# Substitutions in a minibinder against a bacterial diphosphokinase

A leucine in a loop, ringed by binder side chains, marks this site on bacterial 2-amino-4-hydroxy-6-hydroxymethyldihydropteridine diphosphokinase, an enzyme of folate synthesis.

Target sequence: MAEILLGLGSNIDREHHLRAGIQALGERFGALQLSPVFESASVGFNGSPFFNLVVCLTTTLGVGELQRVLREVEYAQGRHPEQRKFSPRTLDIDILTYDDRVGIFDGVHLPRAEILENAYVLWPLACLVPNHLHPLAQRSYADLWSHYTGAQKIQRVDVPLFPAPN

Starting minibinder, 77 residues: SPSLADPAGVERAIAEMRENPDDPDRQFRLMRRYLDKSRITDAAIERIRAGLEEIGQPDDFVRQAVAILKILANENQ

Every structure and outcome here is a computed prediction, untested by experiment.

That leucine is the target's Leu136, and the binder meets it with Phe28 from helix 2 and Phe61, Gln64 and Ile68 from helix 4. Each step makes one or more substitutions in the baseline, the best design so far, and is judged against it. Residues numbered above 77 always belong to the target.

## D60V+F61I+R63K

Claim: D60V+F61I+R63K is predicted to bind better than the baseline. Agree or disagree?

Prediction: Disagree; it is expected to bind far worse. In the baseline's helix 4, Asp60 rests against His109, Phe61 covers Leu136, and Arg63 forms salt bridges with Glu114 and Glu117. The variant cannot be placed reliably on the target. Lysine keeps the charge but may bridge the glutamates less well than arginine, though any of these substitutions could be responsible.

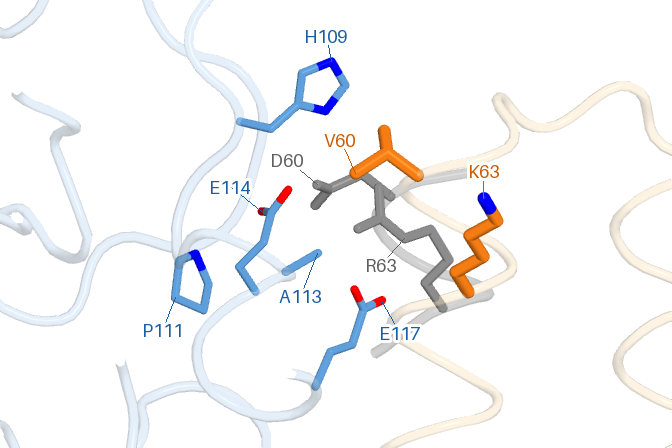
R63K and D60V near the target's His109, Glu114 and Glu117, with old side chains gray, new ones orange and target residues blue. Only one of the repeated predictions is pictured each time, with dashes for its possible hydrogen bonds; the text goes by what most predictions agree on, which may be fewer bonds.

## I68Y

What is the predicted effect of I68Y on binding?

Prediction: None. The binder's Ile68 lies against Leu116, Leu136 and Ala137. With tyrosine, the binder docks differently, and Tyr68 hydrogen-bonds to the target's Asp13 and His17. The tie therefore says little about how tyrosine suits the original site, and isoleucine stays.

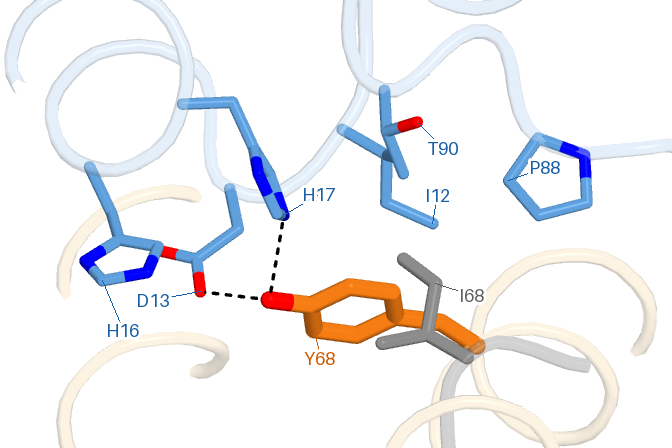
I68Y near the target's Ile12, Asp13, His17 and Thr90, with the old binder laid onto the new pose.

## D60K

Is D60K modelled as affinity-enhancing, affinity-reducing or affinity-neutral?

Prediction: Affinity-neutral. Lysine leans on the target's His109 as aspartate does, while bringing its positive charge near Arg112. Since reversing the charge makes little difference, charge at this position probably contributes little. The baseline stands.

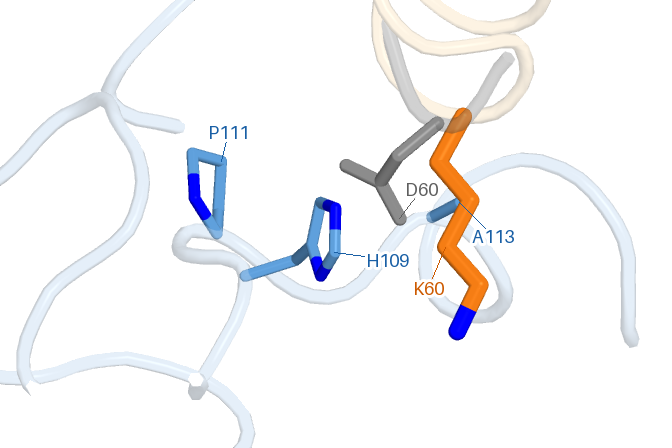
D60K beside the target's His109, Pro111 and Ala113.

## D60E

Claim: D60E is a better binder than the baseline in the model. Agree or disagree?

Prediction: Disagree; it is about equal. The longer glutamate keeps the His109 contact and reaches Ala113, hydrogen-bonding to its backbone. It also approaches the target's Glu114, where repulsion may offset the gain. Asp60 remains.

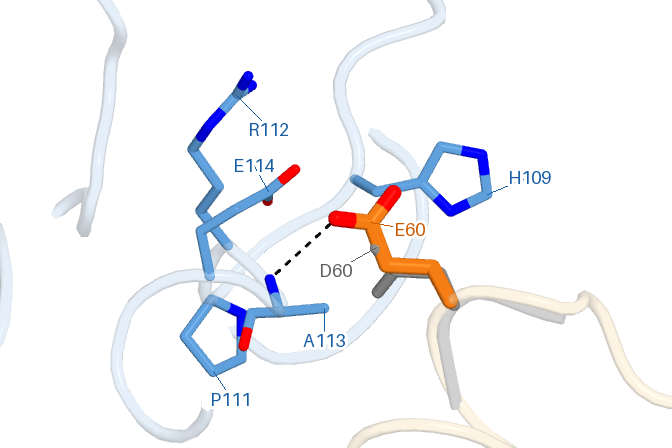
D60E with the target's His109, Ala113 and Glu114.

## R63Y

What verdict describes the computed binding consequence of R63Y?

Prediction: Decline, and a steep one. The binder's Arg63 lies along Ala113 and Glu117 and pairs with both Glu114 and Glu117. With tyrosine, no dependable binding arrangement emerges. A neutral ring cannot form salt bridges, so this acidic stretch of target helix likely needs the arginine, which is retained.

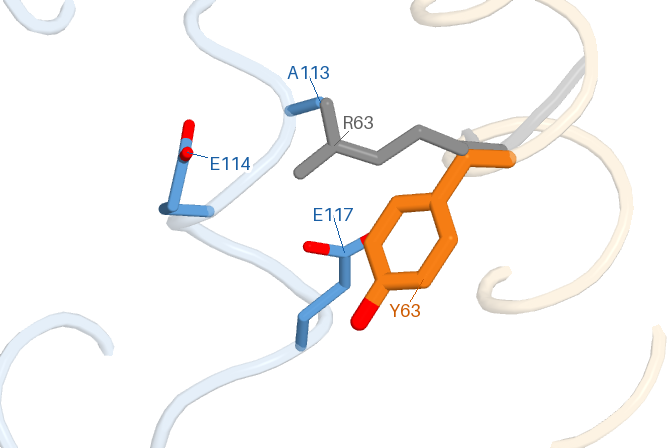
R63Y laid onto the earlier design's pose, beside the target's Ala113, Glu114 and Glu117.

## D25V+K37Q+E75L

Which predicted category fits D25V+K37Q+E75L: affinity-enhancing, affinity-reducing or affinity-neutral?

Prediction: Affinity-neutral. In helix 2, Val25 meets Val102 as aspartate does, and binder loop position 37 has no lasting target contact either way. In helix 4, Leu75 keeps His147 but gives up the salt bridge to Arg139. New contacts from the binder's Ile71 to Leu116 and His147, and from Asn74 to the His147 backbone, may compensate. None of the substitutions is kept.

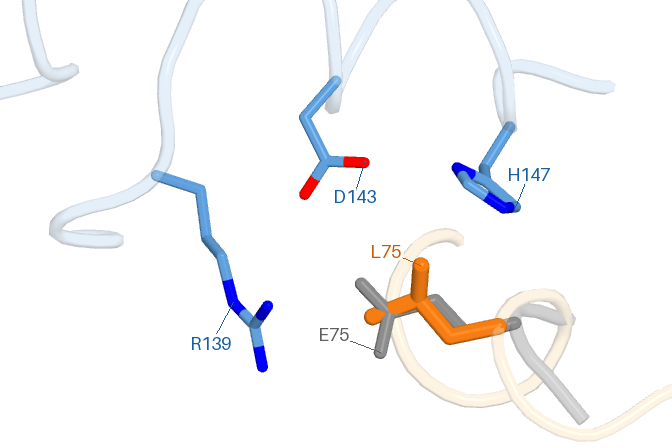
E75L near the target's Arg139, Asp143 and His147.

## Q64S

Claim: Q64S is expected to bind better than the baseline. Agree or disagree?

Prediction: Agree, it is modelled to bind better and becomes the baseline. The binder's Gln64 hydrogen-bonds to the Pro111 backbone and presses against Pro111, Ala113 and Leu136, whereas serine only grazes them. Elsewhere, the binder's Pro58 gains contact with Ile104, and Asp60 bonds to the Ala113 backbone. The smaller side chain may let this end of helix 4 settle more comfortably.

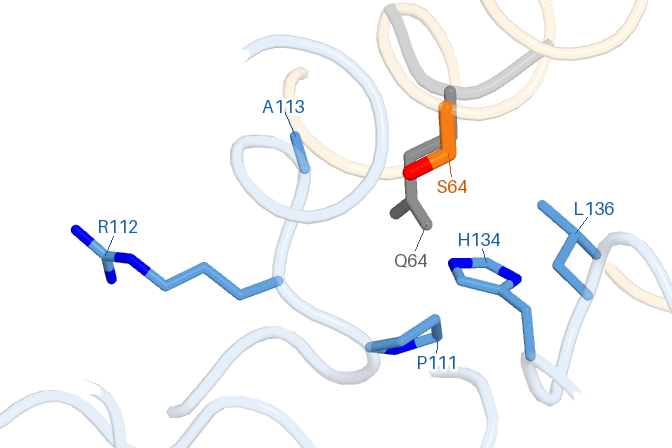
Q64S among the target's Pro111, Ala113 and Leu136.

## I68F

What does I68F do to predicted binding?

Prediction: Improvement. Phenylalanine at binder position 68 keeps Ala137 and trades Leu116 and Leu136 for Leu144. The binder's Arg32 gains a bond to the Leu136 backbone and Ala67 meets Glu117, although the recent Pro58 contact and Asp60 bond disappear. A larger ring plausibly fills this hydrophobic patch better. Phe68 joins Ser64 in the baseline.

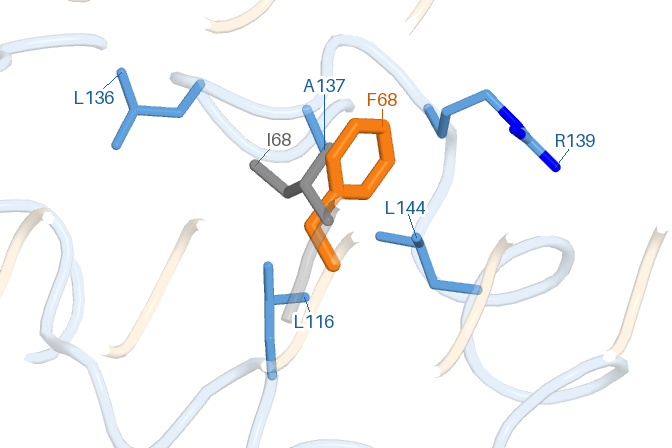
I68F with the target's Leu116, Leu136, Ala137 and Leu144.

## D25R

Is D25R computed to be affinity-enhancing, affinity-reducing or affinity-neutral?

Prediction: Affinity-enhancing. In this baseline, Asp25 only skims Val102, Pro135 and Leu136. Arginine rests on Val102 and hydrogen-bonds to the backbone of Asp100, while the binder's Arg32 loses its bond to Leu136. The likely advantage is a long side chain ending in a hydrogen-bond donor, which neither aspartate nor valine offers. Arg25 is carried forward.

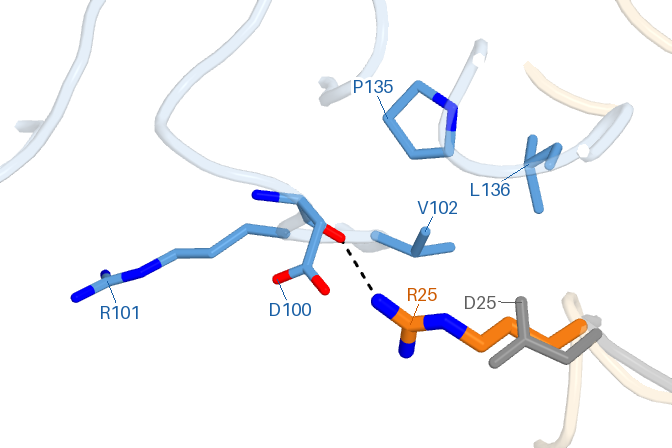
D25R beside the target's Asp100, Arg101 and Val102.

## F68Y

Claim: F68Y improves on the baseline's predicted binding. Agree or disagree?

Prediction: Disagree; the two are about level. Tyrosine preserves the ring's contacts with Ala137 and Leu144 and also touches Arg139. The site seems to have room for the hydroxyl without rewarding it, so the baseline keeps Phe68.

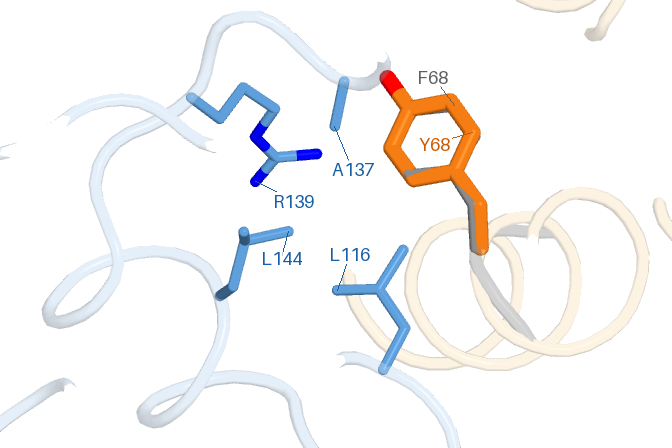
F68Y near the target's Ala137, Arg139 and Leu144.

## L35G+S64Q+F68Y

Which verdict captures the modelled effect of L35G+S64Q+F68Y on binding?

Prediction: Improvement. Gln64 restores the binder's bond to the Pro111 backbone and Tyr68 adds contact with Arg139, while Arg32 loses its bond to the Ala137 backbone. Position 35, in helix 2, makes no consistent target contact as leucine or glycine.

The contacts do not readily explain the gain, since F68Y alone is neutral and serine beats glutamine in an earlier baseline. An indirect effect of Gly35 is possible, as is cooperation among the substitutions. All three enter the baseline.

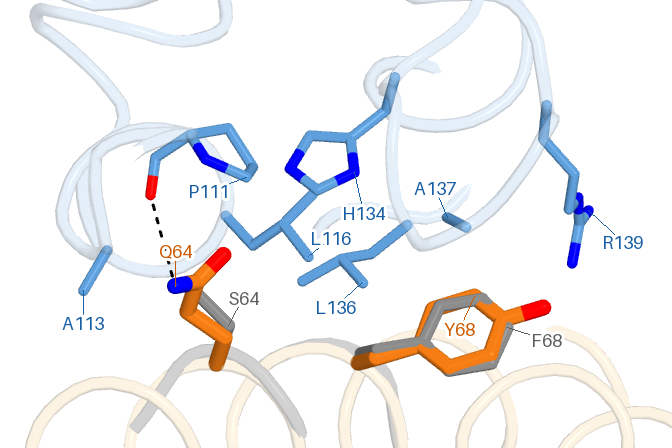
S64Q and F68Y with the target's Pro111, Ala113, Ala137 and Arg139.

## D60G

Would D60G be predicted as affinity-enhancing, affinity-reducing or affinity-neutral?

Prediction: Affinity-neutral. Without a side chain, binder position 60 loses His109 and only brushes Ala113. Together with the lysine and glutamate results, this suggests that the position adds little to the interface. The baseline is unchanged.

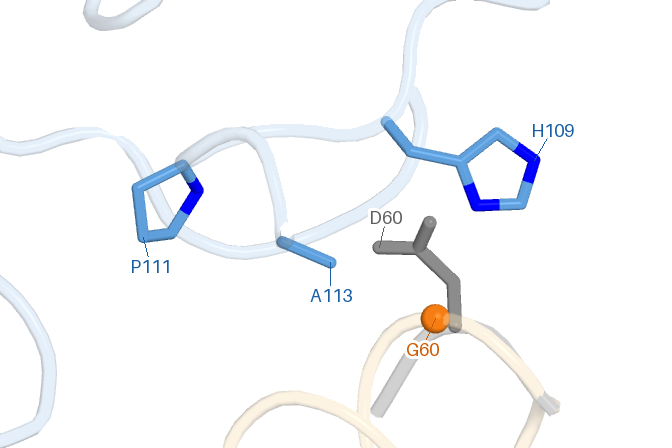
D60G near the target's His109, Pro111 and Ala113.

## F61Y

Claim: F61Y is computed to bind better than the baseline. Agree or disagree?

Prediction: Disagree; it comes out much the same. Either ring sits against Leu136, and the hydroxyl finds no evident partner. Added contacts from the binder's Pro24 to Leu136 and Ile71 to Leu116 bring no clear benefit, so Phe61 stays.

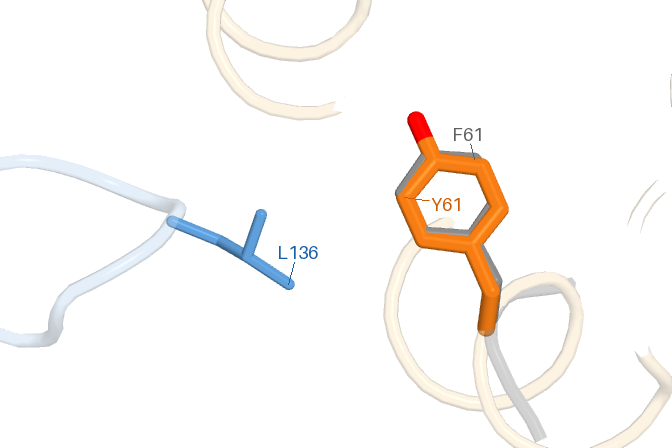
F61Y beside the target's Leu136.

## E75M

What change in binding is expected from E75M?

Prediction: None. The binder's Glu75 pairs with Arg139 but also sits near the negative Asp143. Methionine lies along both, as well as Leu144 and His147, while the binder's Asp36 takes up a salt bridge with Arg139. Tyr68 now hydrogen-bonds to Arg139 but leaves Leu144. These exchanges may cancel, and Glu75 remains.

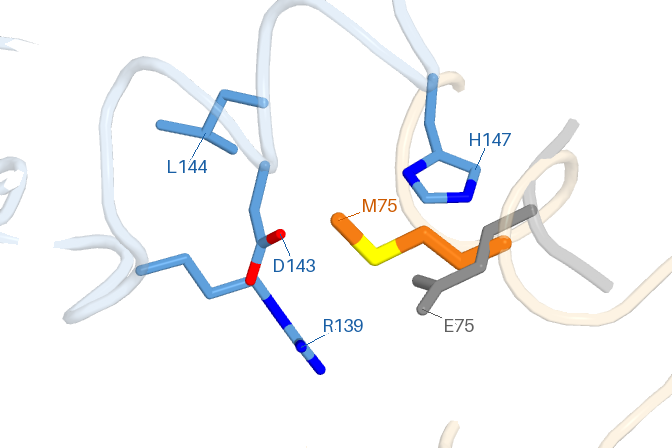
E75M among the target's Arg139, Asp143, Leu144 and His147.

## Q64S with Arg25, Gly35 and Tyr68

On this baseline, is Q64S modelled as affinity-enhancing, affinity-reducing or affinity-neutral?

Prediction: Affinity-neutral. Serine again gives up the bond to the Pro111 backbone, but this time the binder's Pro58 and Asp60 gain nothing. Its earlier advantage apparently depends on the surrounding sequence. Gln64 is retained.

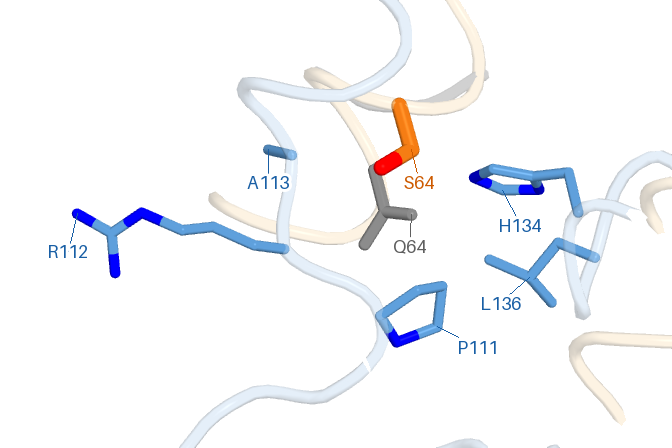
Q64S near the target's Pro111, Ala113 and Leu136.

## F61H

Claim: F61H beats the baseline in predicted binding. Agree or disagree?

Prediction: Disagree; it is roughly a tie. The smaller, more polar histidine hardly reaches Leu136, but the binder's Gln64 now touches that leucine and may make up the difference. The baseline keeps Phe61.

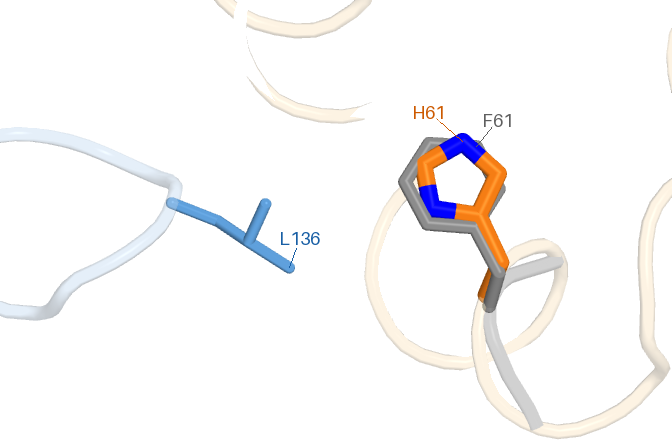
F61H next to the target's Leu136.

## F28Y+A67L+E75Q

What verdict sums up the predicted binding effect of F28Y+A67L+E75Q?

Prediction: Decline, by a wide margin. The binder's Tyr28 still meets Leu136 and Ala137, and Leu67 still meets Leu116 and Glu117. Gln75 replaces the Arg139 salt bridge with a hydrogen bond. Meanwhile, the binder's Arg32 shifts from Arg139 toward the Leu136 and Ala137 backbone, and Arg63 no longer lies snugly against Glu117.

Because position 75 tolerates leucine and methionine, crowding at 67 or the added hydroxyl at 28 seems the likelier cause, though neither is tested alone. The variant is dropped.

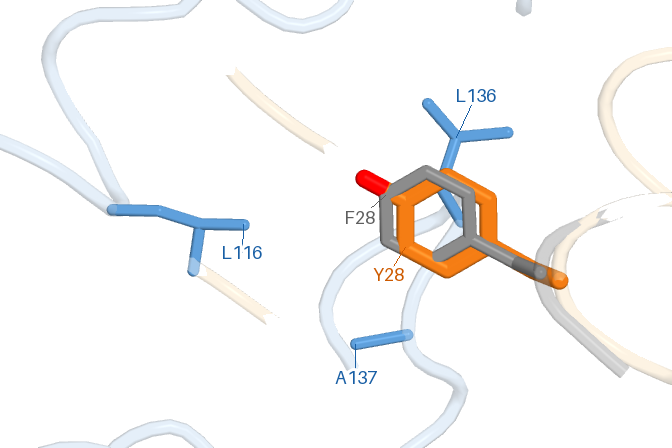
F28Y with the target's Leu116, Leu136 and Ala137.

## F61A+Y68I+E75F

Is F61A+Y68I+E75F expected to be affinity-enhancing, affinity-reducing or affinity-neutral?

Prediction: Affinity-reducing, and strongly so. The binder's Ala61 loses Leu136, Ile68 trades Arg139 and Leu144 for Leu116 and Leu136, and Phe75 touches Arg139 and His147 without a salt bridge. Phe28 also loses Ala137. Removing the rings at both 61 and 68 may leave the interface poorly filled, but the individual effects cannot be separated. The baseline holds.

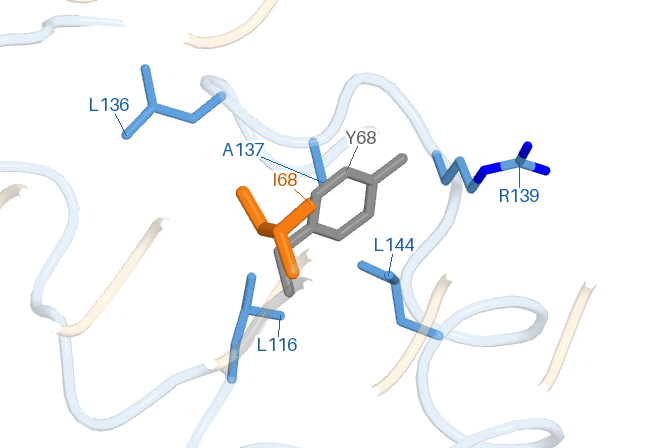
Y68I among the target's Leu116, Leu136, Ala137, Arg139 and Leu144.

## D25R+L35G+I68Y: what does this target favor?

The best design overall comes from the L35G+S64Q+F68Y step. It differs from the start by D25R+L35G+I68Y and is predicted to bind far better.

Final sequence: SPSLADPAGVERAIAEMRENPDDPRRQFRLMRRYGDKSRITDAAIERIRAGLEEIGQPDDFVRQAVAYLKILANENQ

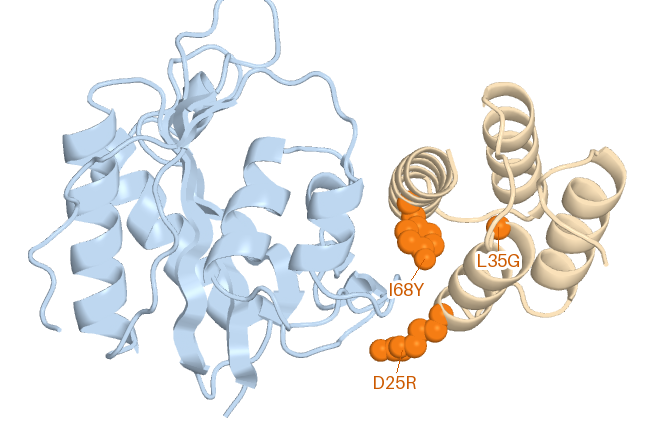
The whole final complex, with the target pale blue, the binder pale orange and side chains that differ from the start as orange spheres.

The predictions favor a hydrophobic center flanked by polar anchors. In the center, the binder's Phe28 and a ring at 61 cover the target's Leu136, Ala67 sits against Leu116, and phenylalanine or tyrosine at 68 spans Ala137 and Leu144, with Ile71 alongside. At the flanks, they favor Arg63 against Glu114 and Glu117, and Arg25 reaching the Asp100 backbone. The binder's Arg32, Gln64 and Asn74 also bond to the target's backbone, though serine serves about as well at 64.

Binder positions 60 and 75 appear permissive, and the role of Gly35 is unexplained. The clearest thing to avoid is replacing Arg63. The predictions also disfavor the combinations that add bulk at 28 and 67 or strip the rings from 61 and 68, each tried only alongside a change at 75.